# A helical minibinder against Pseudomonas prophage PssSM-02

The starting design is a 70-residue, three-helix minibinder that rests its first two helices and their connecting loop on a helical target, the Pseudomonas protein Prophage PssSM-02. All structures and binding effects here are computed, and none is measured.

Target sequence: MSAKPKASAYKQIADEAVFQLACGKEFASWMAALMTAIRDDHKHSDGRNSAGLAELGVYLADAHLADVERSVDDINGSLSSLGGAQ

Starting binder: QSFRGMLTFVVRIVKLNPDIDRDFAVSLMRSMRRRQVRRLRRAGVDEEAVEEEEEELEELEEEALAELDA

Predicted structure:
């Protein structure tokens, strides 16, 4: 493998990492909105909608975790191939 | 489970909860579409097939936003 394809491989890894960090930022903002809505639901509506809000939060967290785990595995595998080619 | 199922669920939650606004729904739907498209490209799916899937997801998103506004 020439140095040019290796540099491109590192760029692809960095691009995926940056994408996942941006996804994490979005996820944090959604969780903040959902937790605020759950808190307010308990203050103003006797908690009647909190189960649905929590269910959405679980769905989003499960989806986000799966994406992060896949990306971590892919990135570690790519780094091993590039470094393990030693 | 399905992208349509997720959109339907989001619409229901937003309609029942006045403390969750439309911008939340738009952000979430757009992001989930972008994540799906990214996943396909990373897996090496042919660009023509990715574009077809992206168009289908955009149509589902438009339907969900229309339902939210109904």
């Amino acid at each position: 493998m020439s140095a040019k394809p290796k540099a491109s491989a590192y760029k692809q890894i960095a691009d995926e990492a940056v994408f996942q960090l941006a996804c994490g930022k979005e996820f944090a903002s959604w969780m903040a909105a959902l937790m605020t809505a759950i808190r307010d639901d308990h203050k103003h509506s006797d908690g009647r909608n909190s189960a649905g809000l929590a269910e959405l939060g679980v769905y989003l967290a499960d989806a986000h975790l799966a994406d992060v785990e896949r990306s971590v595995d892919d990135i570690n595998g790519s780094l091993s191939s590039l470094g393990g080619a030693q | 489970q399905s992208f349509r199922g997720m959109l339907t669920f989001v619409v229901r939650i937003v309609k029942l909860n006045p403390d969750i606004d439309r911008d939340f729904a738009v952000s979430l739907m757009r992001s989930m579409r972008r994540r799906q498209v990214r996943r396909l490209r990373r897996a090496g799916v042919d660009e023509e097939a990715v574009e077809e899937e992206e168009e289908e997801l955009e149509e589902l998103e438009e339907e969900a936003l229309a339902e939210l506004d109904a």

The binder's first helix lies along target Gly52, Glu55, Leu56 and Tyr59, and the loop covers target Ala37. The second helix crosses target Trp30, then presents a series of arginines to acidic target residues.

## 1. R38H

Binder Arg38, in the second helix, forms a salt bridge with target Glu16, hydrogen-bonds to the Asp15 backbone and rests against Phe19. With histidine, computed binding goes up, and the mutant becomes the incumbent, the design on which further substitutions are made. His38 hydrogen-bonds to Glu16 and retains Phe19, suggesting that a compact polar ring suits this site.

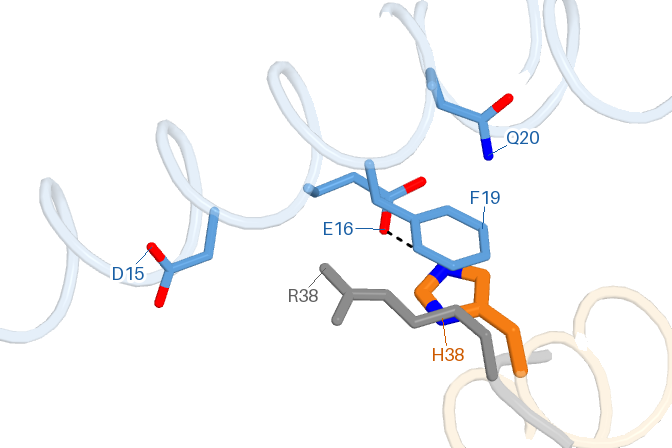
R38H beside target Asp15, Glu16, Phe19 and Gln20, with the old side chain gray, the new one orange and target residues blue. These views use one predicted model apiece and draw its polar contacts as dashes; only those that persist from model to model count as bonds in the text.

## 2. M32F, H38R and L57E

Binder Met32 touches target Trp30, His38 meets target Glu16 and Phe19, and third-helix Leu57 has no steady partner. The mutant is inferior by the score. Phe32 adds target Leu60 and Ala63 and Arg38 regains its salt bridge, but binder Arg42 loses its bridge to target Asp74. Undoing R38H plausibly contributes.

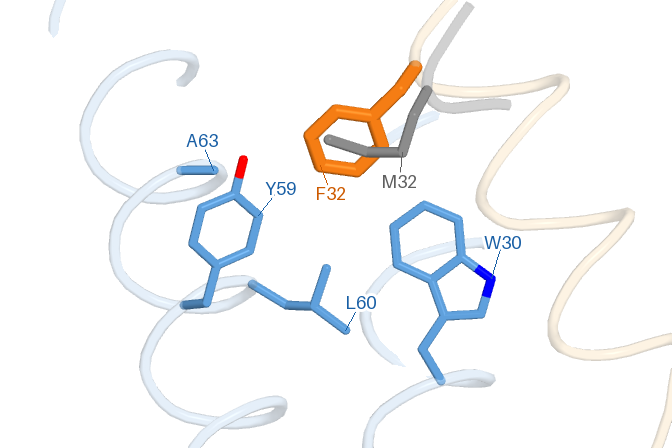
M32F near target Trp30, Tyr59, Leu60 and Ala63.

## 3. F24Y and R39P

Binder Phe24 nestles among target Trp30, Ala33, Leu34 and Leu56, while binder Arg39 pairs with target Asp67 near Arg70. Predicted binding is much weaker. Tyr24 keeps only Ala33, and Pro39 has no lasting contact. A hydroxyl in a nonpolar pocket, a proline within the helix, or both could be responsible.

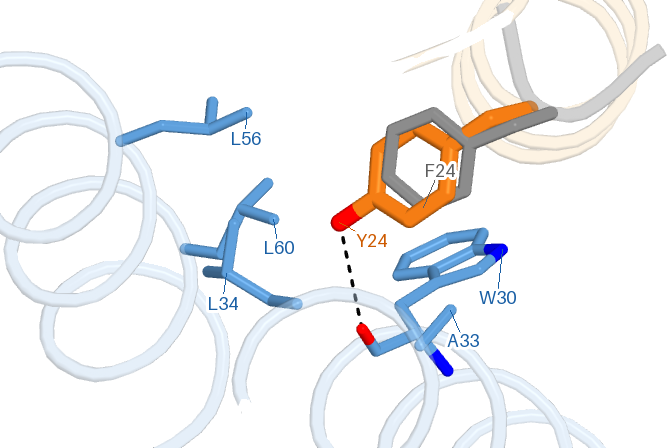
F24Y among target Trp30, Ala33, Leu34, Leu56 and Leu60.

## 4. I20A and R35W

Ile20, in the binder's loop, covers target Ala37 and Leu53. Binder Arg35 lies against target Cys23 and Trp30, hydrogen-bonds to the Cys23 backbone and pairs with Glu26. Computed binding drops sharply. The binder cannot be placed reliably, so no new contacts are available to explain the loss.

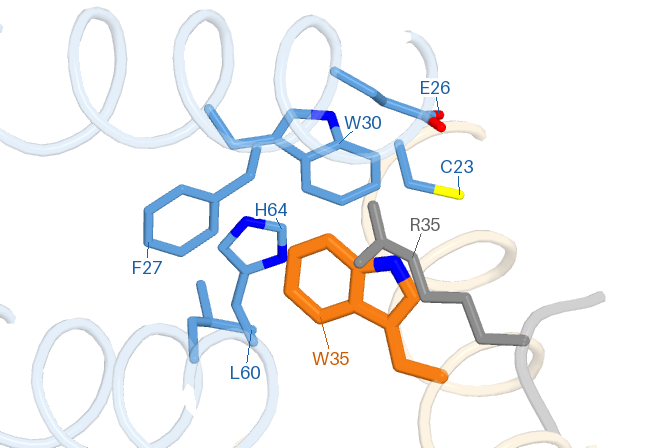
R35W with target Cys23, Glu26, Phe27, Trp30, Leu60 and His64.

## 5. F9A, N17G and I20R

Binder Phe9 contacts target Glu55 and Leu56, while loop residues Asn17 and Ile20 together cover target Ala37, Asn49 and Leu53. The combination is predicted to impair binding greatly. Ala9 retains only Leu56, and Gly17 and Arg20 both disengage. Lost nonpolar packing is a likely cause, though it cannot be assigned to one substitution.

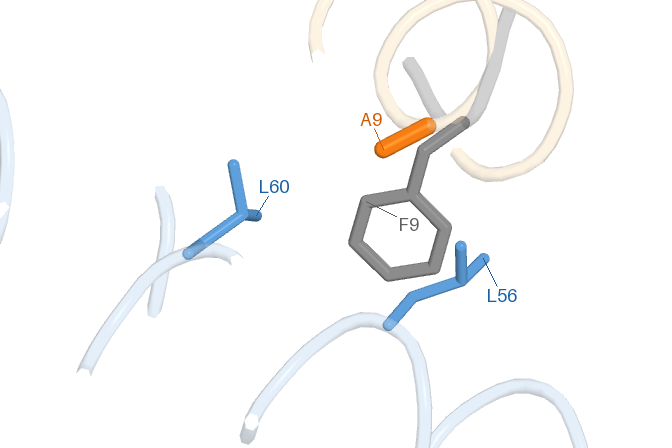
F9A near target Leu56 and Leu60, with the old binder laid onto the new pose.

## 6. M6A, F9Y and I20L

Binder Met6 leans on target Tyr59, Phe9 on target Glu55 and Leu56, and Ile20 on target Ala37 and Leu53. Computed binding is about the same, and the incumbent stays. Ala6 still reaches Tyr59, Tyr9 hydrogen-bonds to target Glu55 and the Gly52 backbone, and Leu20 adds target Ala33 and Leu34. Binder Met32 leaves target Trp30, so gains and losses may cancel.

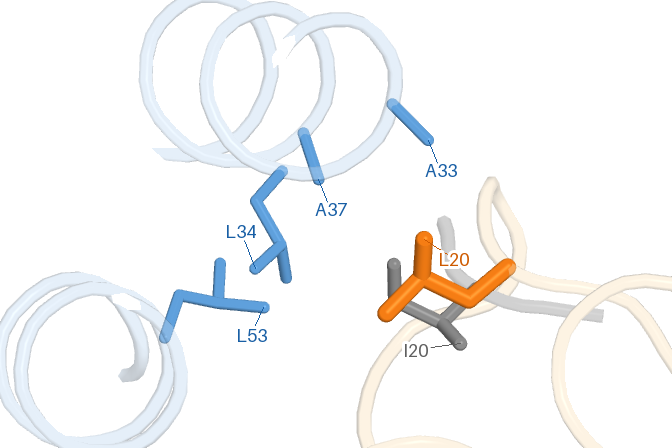
I20L beside target Ala33, Leu34, Ala37 and Leu53.

## 7. L65I

Leu65, in the binder's third helix, makes no sustained contact with the target. Predicted binding is essentially unchanged, and the substitution is set aside. Ile65 is equally uninvolved, which probably explains the tolerance despite some shifts in packing elsewhere.

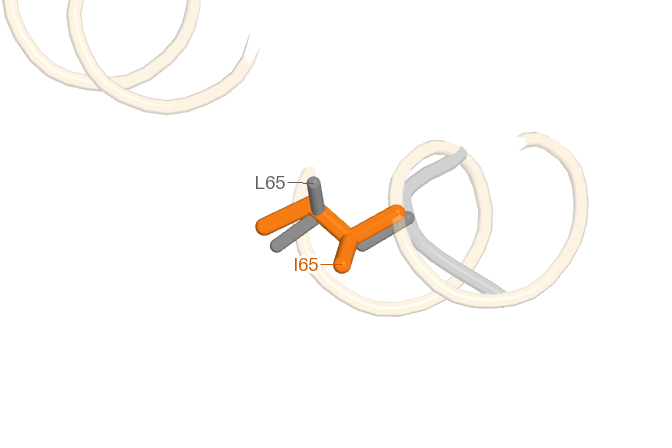
L65I, with no target residue close enough to draw.

## 8. I20L and R39H

Binder Ile20 touches target Ala37 and Leu53; binder Arg39 bridges to target Asp67 but sits near the like-charged Arg70. This mutant is superior by the score and becomes the incumbent. Leu20 rests on target Ala33 and Ala37, while His39 only grazes Arg70. Better loop fit or reduced repulsion could contribute, but neither substitution is tested alone.

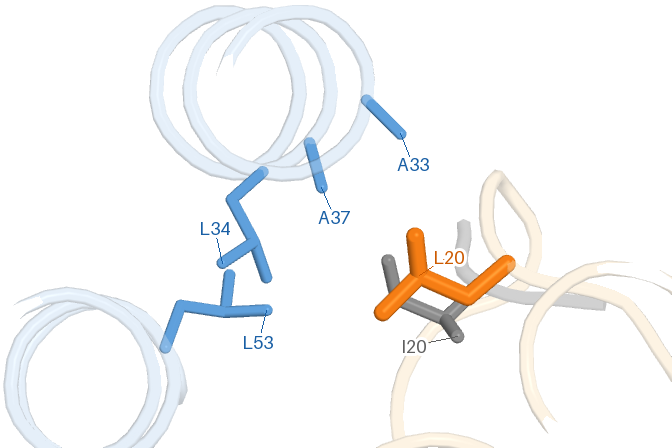
I20L with target Ala33, Leu34, Ala37 and Leu53.

## 9. R35Y

Binder Arg35 engages target Cys23, Glu26 and Trp30 at once. Tyrosine makes predicted binding far weaker. It loses all three partners and merely brushes target Asp67. The site appears to need arginine's combination of reach, positive charge and hydrogen-bond donors.

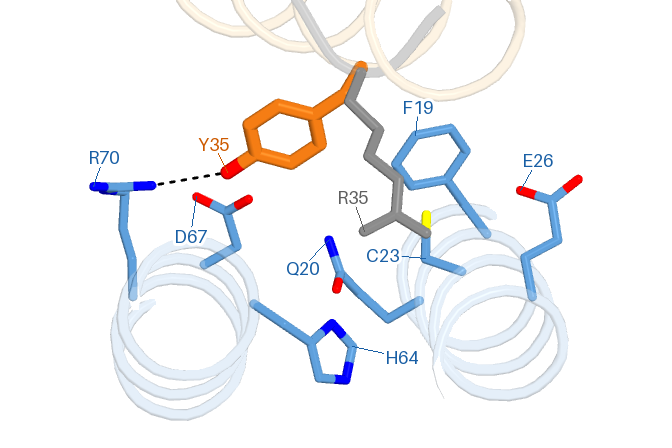
R35Y amid target Phe19, Gln20, Cys23, Glu26, His64, Asp67 and Arg70.

## 10. D19R, R35L and H38I

Binder Asp19 touches target Ala37 and the like-charged Asp40. Binder Arg35 holds target Cys23, Glu26 and Trp30, and His38 meets target Glu16 and Phe19. Computed binding falls steeply. Arg19 bridges to Asp40 but approaches the target's own Arg39, Leu35 only skims target Asp67, and Ile38 keeps just Phe19. Given mutant 9, losing Arg35 may be explanation enough.

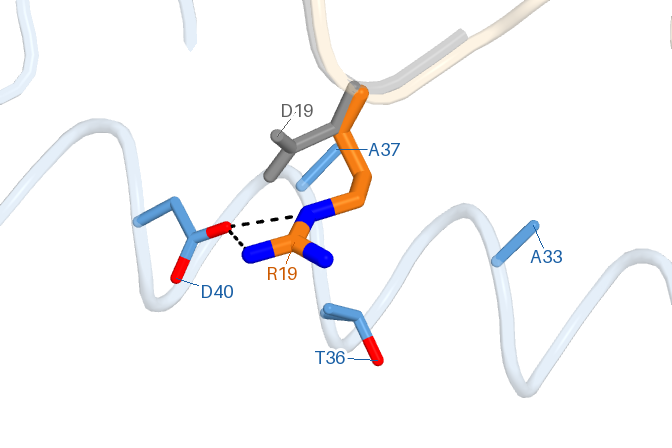
D19R near target Ala33, Thr36, Ala37 and Asp40.

## 11. H39D

Binder His39 has only marginal contact with target Arg70. Aspartate is predicted to impair binding severely. Although Asp39 forms a salt bridge with Arg70, binder Arg35 turns to target Asp67, giving up Glu26, Trp30 and its bond to the Cys23 backbone. The new ion pair seems to come at the expense of a more valuable network.

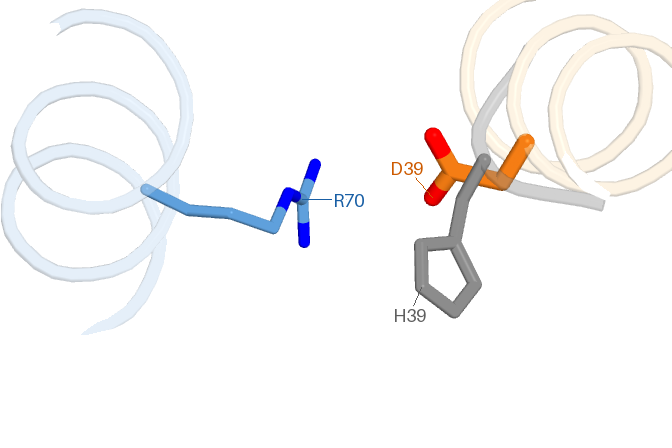
H39D beside target Arg70.

## 12. L16A

Binder Leu16 ends the first helix and hydrogen-bonds through its backbone to target Asn49. The mutant is roughly level by the score and is not adopted. Ala16 keeps the bond, suggesting that the larger side chain adds little.

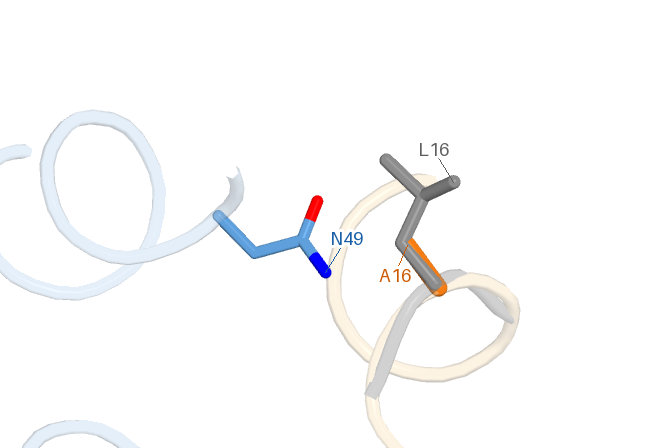
L16A beside target Asn49.

## 13. M6G

Binder Met6 rests against target Tyr59. With glycine, computed binding goes down. Gly6 scarcely reaches the ring, and although binder Phe9 picks up that contact, binder Leu16 loses its bond to target Asn49. Reduced packing and a more flexible helix are plausible causes.

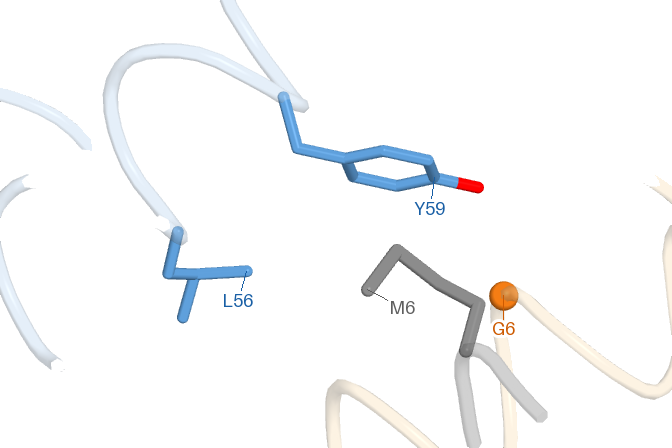
M6G near target Leu56 and Tyr59.

## 14. M6G and D19Q

Binder Met6 contacts target Tyr59, and binder Asp19 lies against target Ala37 and Asp40. Predicted binding is weaker than the incumbent's. Gln19 keeps Ala37 and removes the like-charge pairing, but the first-helix changes of mutant 13 recur. Any electrostatic relief apparently fails to offset the glycine.

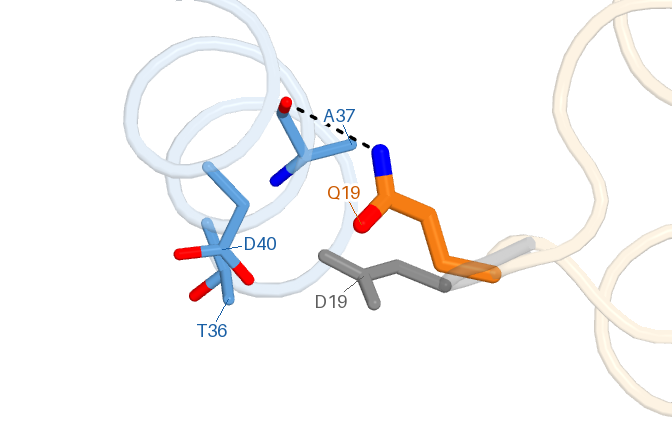
D19Q near target Thr36, Ala37 and Asp40.

## 15. M6G and H39R

Binder Met6 sits on target Tyr59, while His39 lightly touches target Arg70. Computed binding hardly moves, so the incumbent remains. Gly6 again makes little contact, but Arg39 bridges to target Asp67, and binder Arg34 reaches target Phe19. Comparison with mutant 13 suggests that arginine compensates for the glycine, so histidine is not necessarily preferable at position 39.

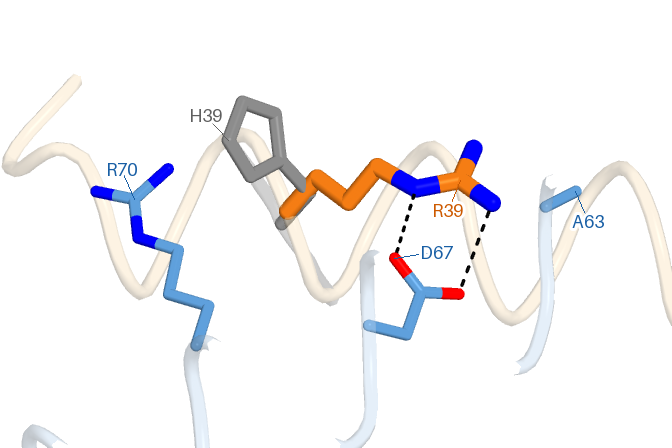
H39R with target Ala63, Asp67 and Arg70.

## 16. Q1R, F9L and L28V

Binder Gln1 grazes target Tyr59, Phe9 contacts target Glu55 and Leu56, and Leu28 meets target Trp30 and Leu60. The set is predicted to improve binding and gives the new incumbent. Arg1 pairs with Glu55 and lies against Tyr59, while Leu9 and Val28 keep their predecessors' partners. Binder Ile13, Met32 and His39 gain packing against target Leu53, Trp30 and Arg70, respectively. The added salt bridge may help, as may closer seating around the smaller side chains.

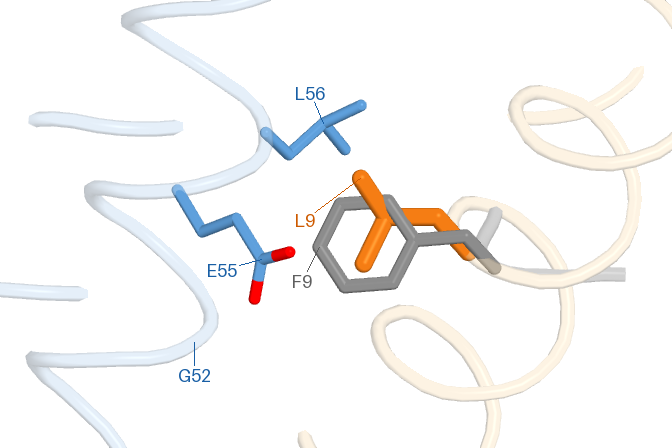
F9L beside target Gly52, Glu55 and Leu56.

## 17. V28L and H38R

Binder Val28 touches target Trp30 and Leu60, and His38 engages target Glu16 and Phe19. Restoring both starting residues is far inferior by the score. The partners stay the same, with Arg38 forming a salt bridge to Glu16, so the contacts do not explain the large loss. Its direction agrees with mutant 1.

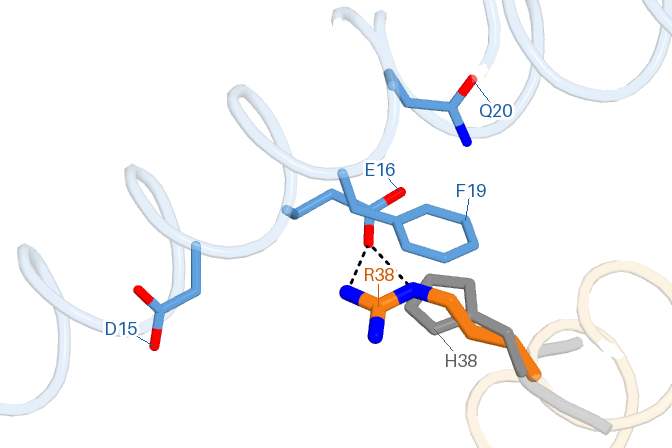
H38R near target Asp15, Glu16, Phe19 and Gln20.

## 18. I13L and F24H

Binder Ile13 covers target Gly52, Leu53 and Leu56, while Phe24 sits among target Trp30, Ala33, Leu34 and Leu56. Predicted binding is much weaker. Leu13 keeps its partners, but His24 retains only a glancing contact with Ala33, and binder Arg35 loses its bonds to target Cys23 and Glu26. As in mutant 3, a more polar ring in this pocket is a likely, though unisolated, cause.

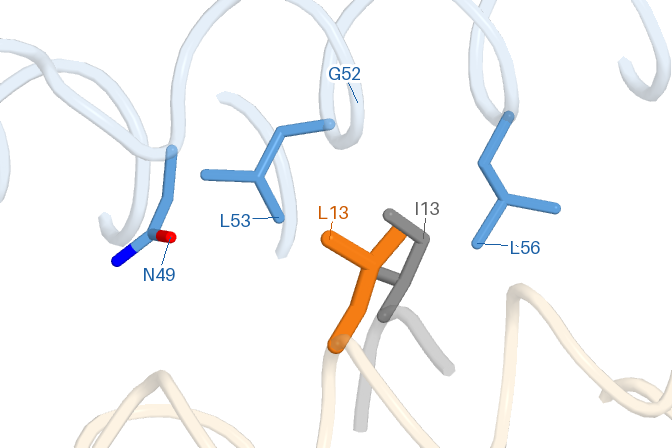
I13L with target Asn49, Gly52, Leu53 and Leu56.

## What the target wants from a binder

Mutant 16 is the best design overall. It carries Q1R, F9L, I20L, L28V, R38H and R39H, and its predicted binding is far stronger than the starting design's, with a confidently modelled interface.

Final binder: RSFRGMLTLVVRIVKLNPDLDRDFAVSVMRSMRRRQVHHLRRAGVDEEAVEEEEEELEELEEEALAELDA

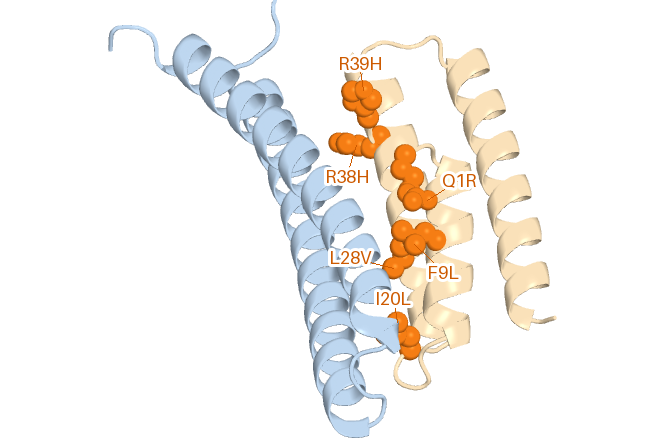
The final complex, with the target pale blue, the binder pale orange and side chains that differ from the start as orange spheres.

The predictions favor a nonpolar center, with binder Phe24, Val28 and Met32 around target Trp30. Beside it they favor arginine at binder position 35, linking target Glu26 and the Cys23 backbone. Aliphatic side chains at binder positions 6, 9, 13 and 20 extend the packing from target Tyr59 to Ala37.

At the edges, the favored design places binder Arg1 and Arg12 against target Glu55, Arg34 against target Glu26, and Arg42 against target Glu16 and Asp74. Histidine is preferred over arginine at binder position 38, whereas position 39 accepts either.

The predictions argue against replacing or diverting Arg35, and against glycine at 6 or aspartate at 39. Polar rings at 24 and proline at 39 also look unfavorable, though they appear only in combined mutants. An extra salt bridge is no assurance of stronger predicted binding when the central contacts are disturbed.